# Interface substitutions in a minibinder against a DUF736 protein

A loop aspartate stood out in the binding site, placing a negative charge just beyond a strand and a run of small residues. The target was a DUF736 domain-containing protein from Alphaproteobacteria, and the binder was a helical minibinder of 88 residues. All structures and outcomes described here were computed, and no affinity was measured.

Target sequence: MSAIGYVTHNEERGTYKGTLRTLTIATGIELVPNGEKTDERQPDFRIFTDERTEIGAGWHRKGKTSGRPYVSLTFAAPELGPRKLYANLGPAAGQDDPAVFAIIWNPEG

Starting binder: DIQDLIRFLRRLLRRLAGGLTQQQQRQDQNLEDRITFAANMAAEPAYHPQTAIYLTEALRNFVRRRGRTAEEQEALREFERMIRRFLQ

Modelled complex:
Amino acid sequence: MSAIGYVTHNEERGTYKGTLRTLTIATGIELVPNGEKTDERQPDFRIFTDERTEIGAGWHRKGKTSGRPYVSLTFAAPELGPRKLYANLGPAAGQDDPAVFAIIWNPEG
Amino acid sequence: DIQDLIRFLRRLLRRLAGGLTQQQQRQDQNLEDRITFAANMAAEPAYHPQTAIYLTEALRNFVRRRGRTAEEQEALREFERMIRRFLQ
């Protein structure tokens, strides 16, 4: 299994909503567009749990070799310890719905 | 090497082109999109194991949904052999 979660894109709202599932974390999450962004250093998305706790952020990126856009993610929460969890959104490999994206863990940060 | 895995899948798509139903066209496009995403992931060597697993999942779904022809099933068996060598 390459994914640590799945989210579904709502094109009208610009959100991604689904679940983050690791060995120790199982929670609903939503990536919400950051309407207050004024600087490229600020994230394009803020990530919230079902309990409305902000646990991370996302950025639009371009692939180095293909130039194709993708979304990179960073998660930070006390349950993760001092290190951040890094991941990317990609097409969900095991099914056909183009609105469903996989959260692909990046073990090297 | 990861580029050999990617080239194998692109070659497979070229071999299977022609005379396609709408469903087959969707499956071919889905696999192409996943290959493109995987190529971006493969720019970072740390992702190579995850990239190989991702591509295997993508090809399995492709074969299941596209029609499970003998050619498709043989391609999957060959790719899985390549994956085992890659990940050993």

In the starting model, F37 on binder helix 2 and Y54 on helix 3 lay against target P91 and I104, while binder Q27, N61 and R65 met the aspartate, D96. Each step was built on and compared with the reference, the best design up to that point. Substitutions always denote binder residues.

## Step 1: E44W/N61V

E44W/N61V decreased predicted affinity and was not kept. N61, on helix 3, had rested on target G94 and Q95 and hydrogen-bonded to D96, whereas loop residue E44 had no stable partner. Valine cannot supply that bond, but the variant could not be placed reliably, leaving the cause uncertain.

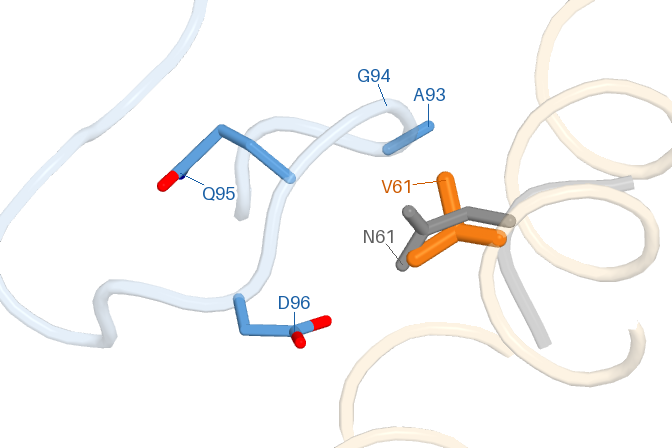
N61V laid onto the earlier pose, with the old side chain gray, the new one orange, and target A93, G94, Q95 and D96 blue. These views use one predicted model apiece and draw its polar contacts as dashes; the discussion ignores those that don't recur across predictions.

## Step 2: R34S/N61Y

R34S/N61Y was computed to be unfavorable. From helix 2, R34 had touched target P91 and hydrogen-bonded to the backbone of A92 and Q95. Serine is probably too short for this, and tyrosine may have fitted poorly beside target D96, although no dependable binding geometry emerged.

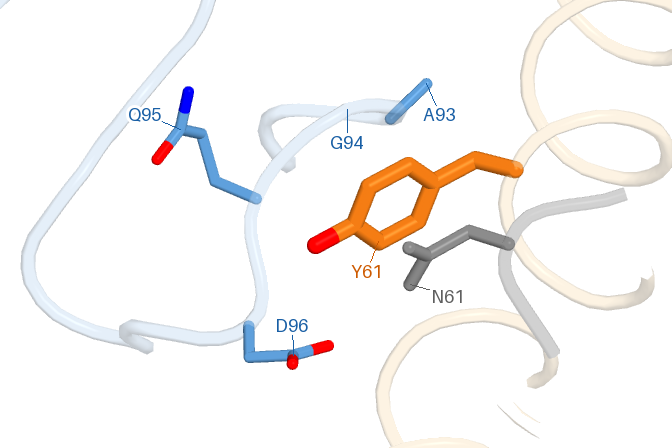
N61Y beside target G94, Q95 and D96.

## Step 3: Y47F/A58L

Predicted affinity was essentially unchanged by Y47F/A58L, both on helix 3, and the start remained the reference. Without its hydroxyl, residue 47 lost a hydrogen bond to target N88 and lay against N106 and P107. Leucine covered target A93 more fully than alanine had, possibly offsetting losses that included the bond from binder Q27 to target D96.

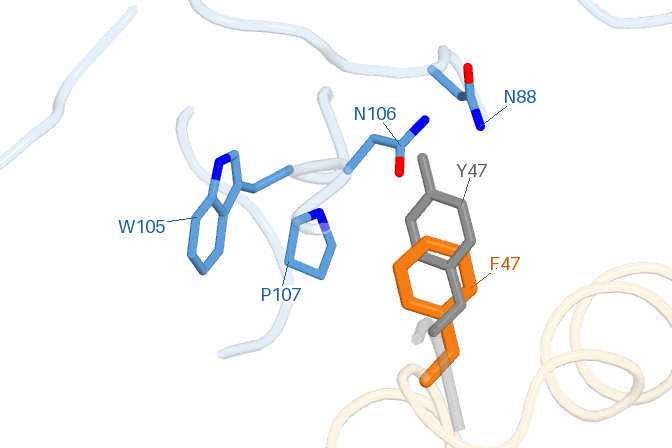
Y47F with target N88, W105, N106 and P107.

## Step 4: N40D/R64S

N40D/R64S greatly increased predicted affinity and became the reference. On helix 2, N40 had simply leaned on target G63. Aspartate added hydrogen bonds to the target's T65 and S66 backbone and S66 side chain, and the backbone of binder A39 also engaged T65. A carboxylate suits a loop offering amide and hydroxyl donors, which probably outweighed losing the bond from R64, on helix 3, to the target G94 backbone.

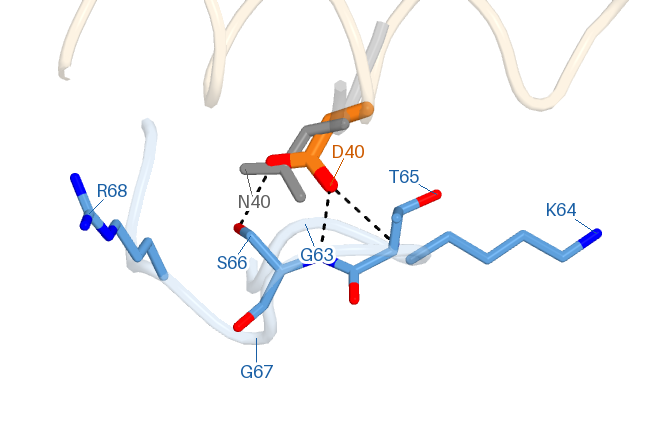
N40D with target residues G63 through R68.

## Step 5: E44Q/A46R

With E44Q/A46R, predicted affinity decreased. Arginine on helix 3 kept alanine's contact with target E108 and added a salt bridge, while residue 44 went from grazing target K64 to grazing Y70. These contacts did not explain the decrease, and the pair was dropped.

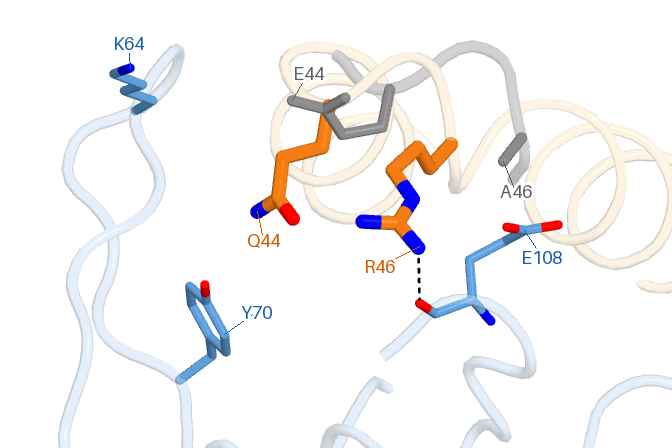
A46R and E44Q with target K64, Y70 and E108.

## Step 6: N30R/Y47M

N30R/Y47M was computed to be favorable and was carried forward. N30, on helix 2, had scarcely reached target D96, but the longer, positive arginine formed a salt bridge with it, while binder Q27 and N61 lost their bonds there. Methionine gave up tyrosine's hydrogen bond to target N106 and settled against W105 and N106, and binder E44 gained a bond to N106. Either substitution could have supplied the benefit.

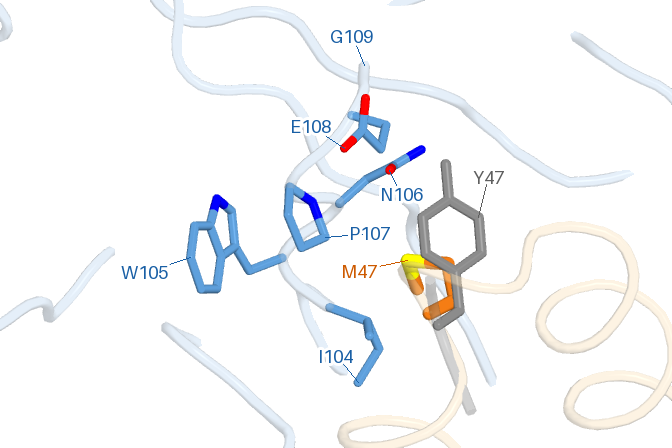
Y47M with target residues I104 through G109.

## Step 7: D40G/A43L

A large decrease in predicted affinity followed D40G/A43L, and no reliable complex was obtained. Glycine removed the carboxylate that had held target T65 and S66, and may also have loosened helix 2. Leucine added bulk where A43 had sat against target K64.

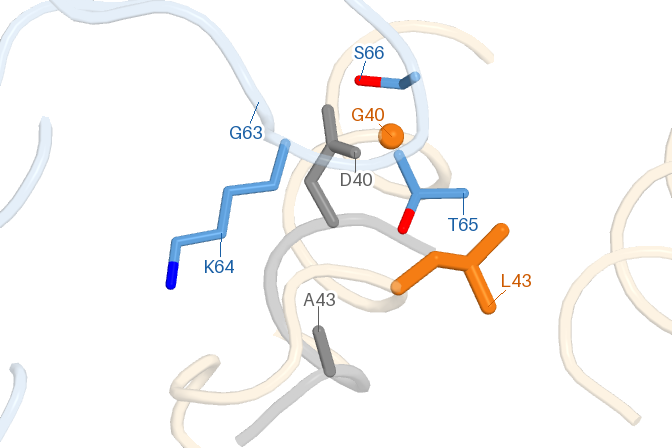
D40G and A43L beside target G63, K64, T65 and S66.

## Step 8: R34M/A58Q

R34M/A58Q was computed to be strongly unfavorable. Methionine touched target A93 but could not reproduce arginine's hydrogen bonds to the A92 and Q95 backbone, and binder residues 34 and 54 both lost their packing against target P91. A new bond from Q58 to the target A93 backbone apparently did not compensate.

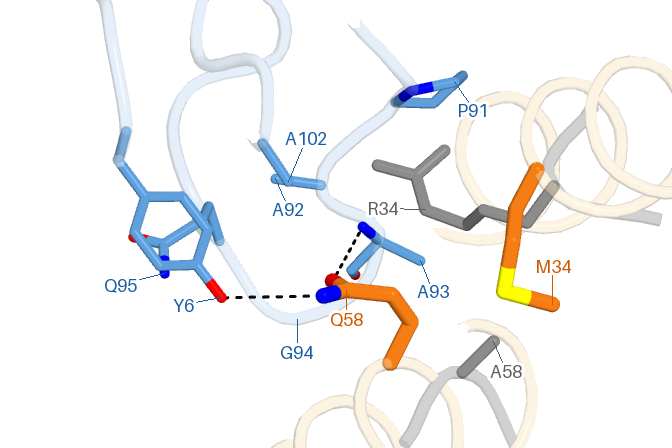
R34M and A58Q with target P91, A92, A93 and Q95.

## Step 9: E44K/E57R

E44K/E57R was computed to be roughly neutral, so the reference stood. On helix 3, residue 57 exchanged hydrogen bonds to target S2 for contact with A93 and G94. Residue 44 switched its bond from target N106 to the G109 backbone. Finding other partners may have made both charge reversals tolerable.

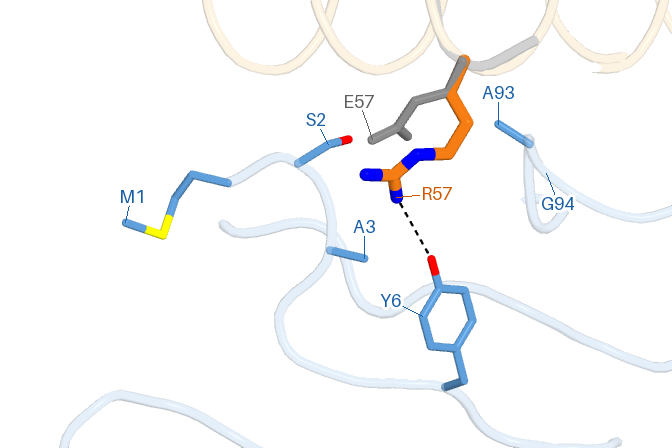
E57R with target M1, S2, A93 and G94.

## Step 10: F37L/R65Y

Predicted affinity decreased sharply with F37L/R65Y. The phenyl ring had spanned target L89, G90, P91 and I104, whereas leucine reached only G90. Glycine leaves a strand's backbone exposed, a surface that suits a flat ring. Tyrosine also abolished the salt bridge from helix 3 to target D96, so both substitutions plausibly contributed.

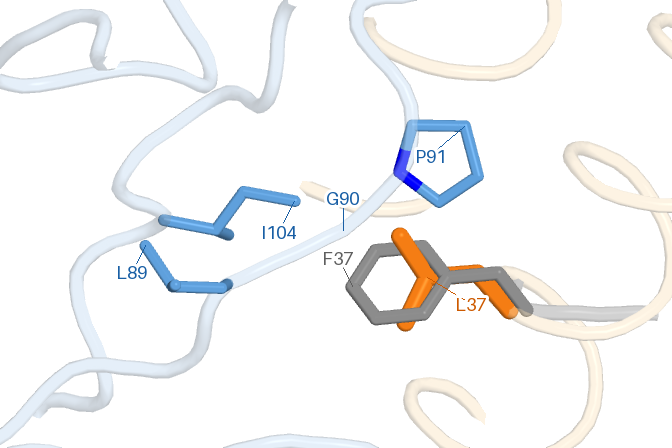
F37L with target L89, G90, P91 and I104.

## Step 11: D33T/S64R

D33T/S64R increased predicted affinity and gave the new reference. On helix 2, threonine surrendered aspartate's salt bridge to target R68 and only brushed R68 and P91, while the restored R64 hardly met target G94. These local contacts did not account for the gain. It may have been indirect, since binder Q27 and N61 recovered their hydrogen bonds to target D96.

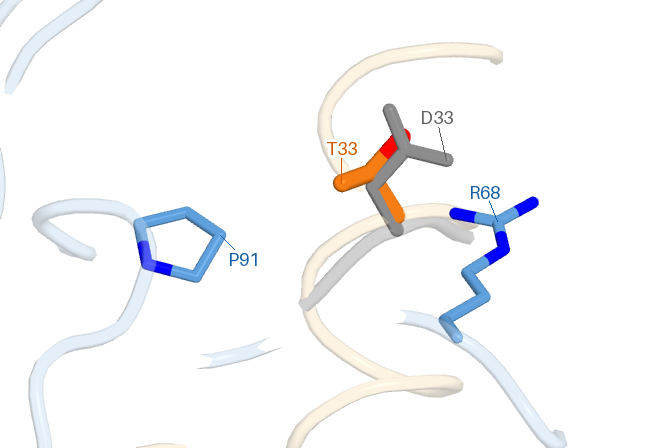
D33T near target R68 and P91.

## Step 12: Y54Q/A58T

The helix 3 pair Y54Q/A58T was computed to be highly unfavorable, with no trustworthy placement of the binder. Y54 had covered target P91, A93 and I104 while hydrogen-bonding to the P91 backbone. Glutamine lacks that broad aromatic surface, a likelier cause than the change at A58, which had only skimmed target A93.

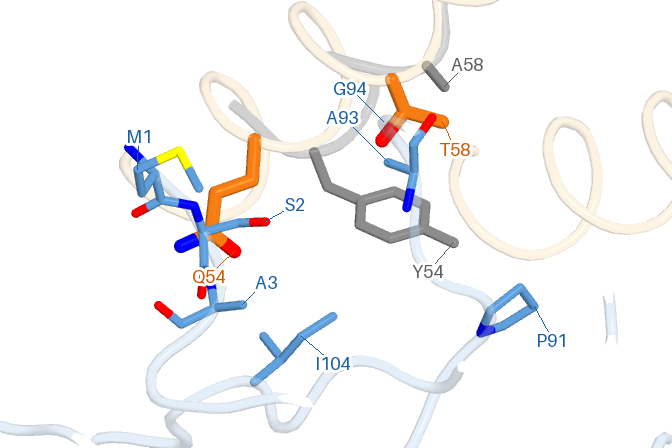
Y54Q and A58T laid onto the earlier pose, with target P91, A93 and I104.

## Step 13: A39L/A43E

A39L/A43E greatly decreased predicted affinity and left the binding mode unresolved. Both helix 2 alanines had bordered the target loop, A39 bonding through its backbone to target T65 and A43 lightly touching target K64 and T65. Larger side chains may together have disturbed this close approach.

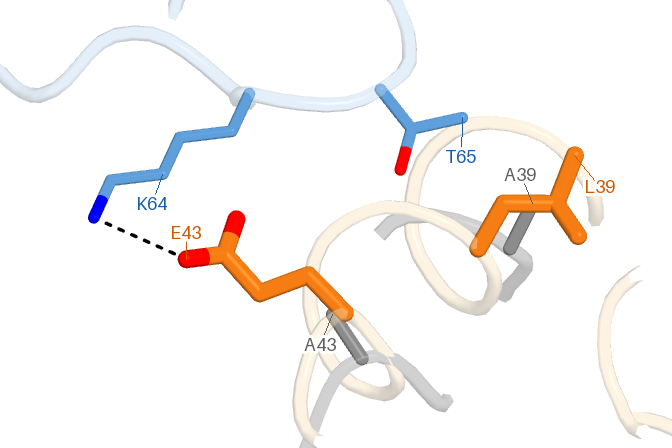
A43E and A39L beside target K64 and T65.

## Step 14: A39E/I53T

A39E/I53T made little difference to predicted affinity and was not retained. Glutamate lay against target T65 in place of the backbone bond, so added size at position 39 was not always costly. On helix 3, threonine preserved isoleucine's contacts with target M1 and S2.

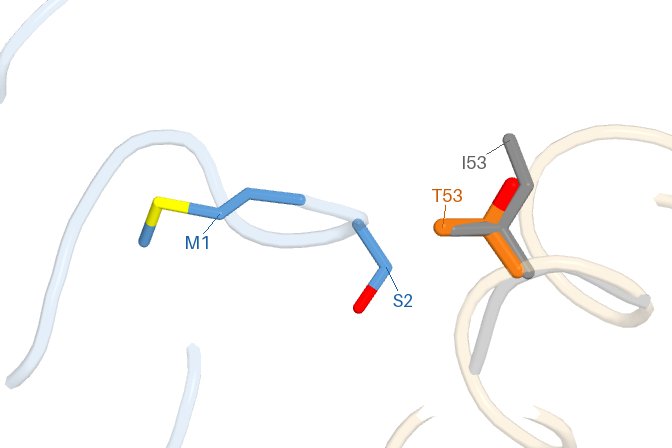
I53T with target M1 and S2.

## Step 15: F37S/I53T

For F37S/I53T, predicted affinity decreased steeply, and the modelled complex was unreliable. Because I53T had been tolerated in the preceding step, F37S was the more probable cause. A small, polar serine could hardly replace a ring covering target L89, G90, P91 and I104.

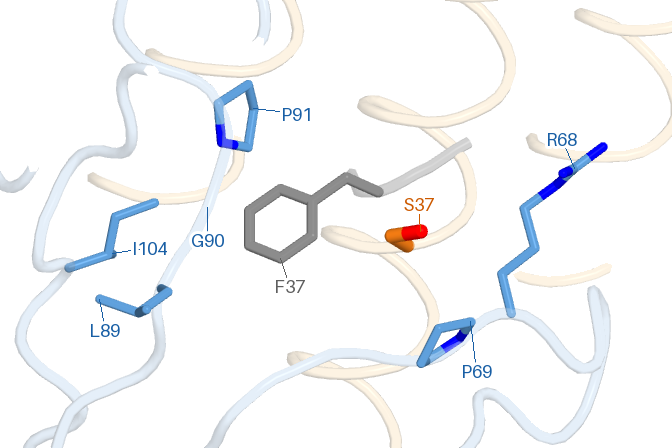
F37S beside target L89, G90, P91 and I104.

## Step 16: D40N/R65E

D40N/R65E was computed to be very unfavorable and yielded no well-defined complex. Asparagine removed the charge facing target T65 and S66, while glutamate replaced a salt bridge to target D96 with likely repulsion. The two effects could not be separated.

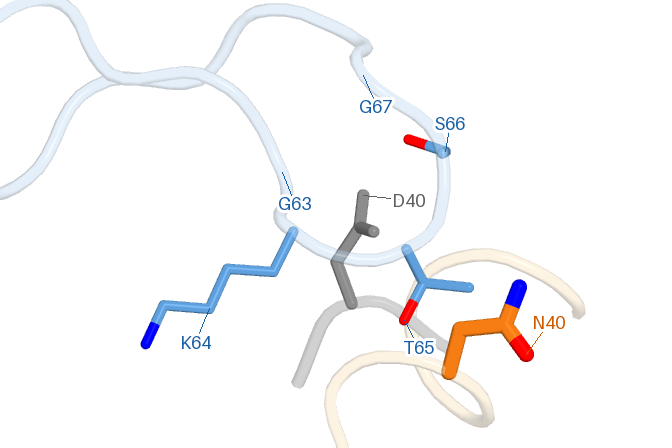
D40N laid onto the earlier pose, with target G63 through G67.

## Step 17: A43E/E57S

Predicted affinity decreased with A43E/E57S. Glutamate pressed more closely on target K64 and T65 than alanine had and hydrogen-bonded to T65, but binder A39 lost its own bond there. Serine gave up E57's contact with target M1 and its bonds to S2. The losses appeared to exceed the gains.

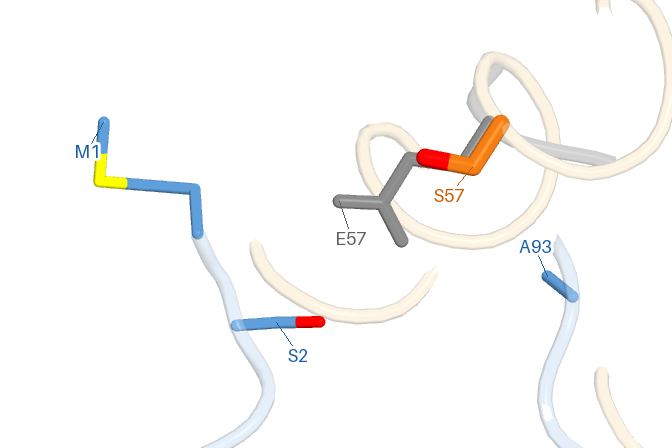
E57S with target M1, S2 and A93.

## Step 18: M47Y/E57R

M47Y/E57R was computed to be strongly unfavorable, leaving the reference in place. Tyrosine hydrogen-bonded to target N88 and extended methionine's footprint to I104 and P107, while binder Y54 lost contact with I104. Arginine kept a bond to target S2 but lost the S2 backbone and M1. Since E57R had been tolerated alongside E44K, tyrosine may have interfered with Y54, although neither substitution was tested alone.

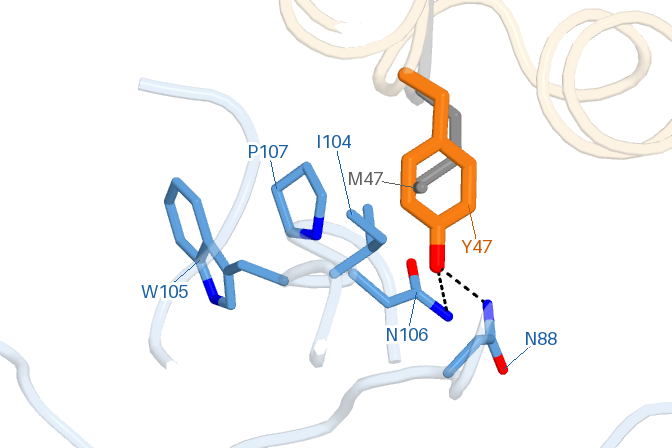
M47Y with target N88, I104, W105, N106 and P107.

## The final design: N30R/D33T/N40D/Y47M

The best design was the reference from step 11, with a predicted affinity far above that of the start. Position 64 had returned to its original arginine.

Final binder: DIQDLIRFLRRLLRRLAGGLTQQQQRQDQRLETRITFAADMAAEPAMHPQTAIYLTEALRNFVRRRGRTAEEQEALREFERMIRRFLQ

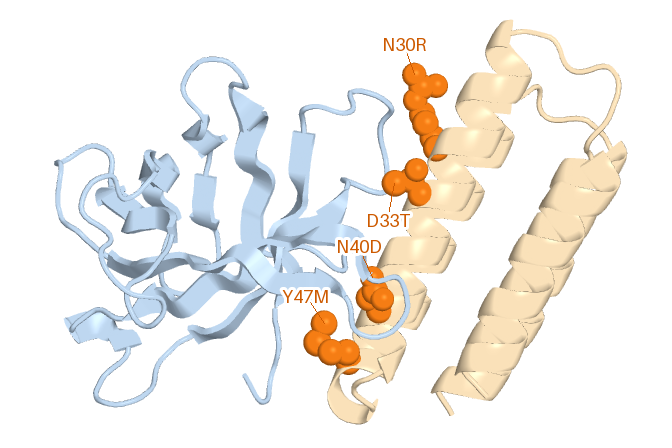
The final complex, with the target pale blue, the binder pale orange and side chains that differ from the start as orange spheres.

## What the target favored in a binder

The predictions favored an aromatic center, with binder F37 and Y54 over target P91 and I104. On one side, they favored aspartate at binder position 40 to accept hydrogen bonds from target T65 and S66. On the other, they favored donors and positive charge: binder R34 reaching the target's A92 and Q95 backbone, and binder Q27, R30, N61 and R65 around target D96. The best design also carried threonine at 33 and methionine at 47, the latter against target W105. Because substitutions came in pairs, these individual preferences remained inferences.

Binder positions 39, 44, 53 and 57 tolerated change in some pairings. The predictions disfavored variants that shrank either central aromatic residue, replaced R34, D40, N61 or R65, or enlarged A43. They also gave no reason to pursue an extra peripheral salt bridge or hydrogen bond at the expense of those interactions.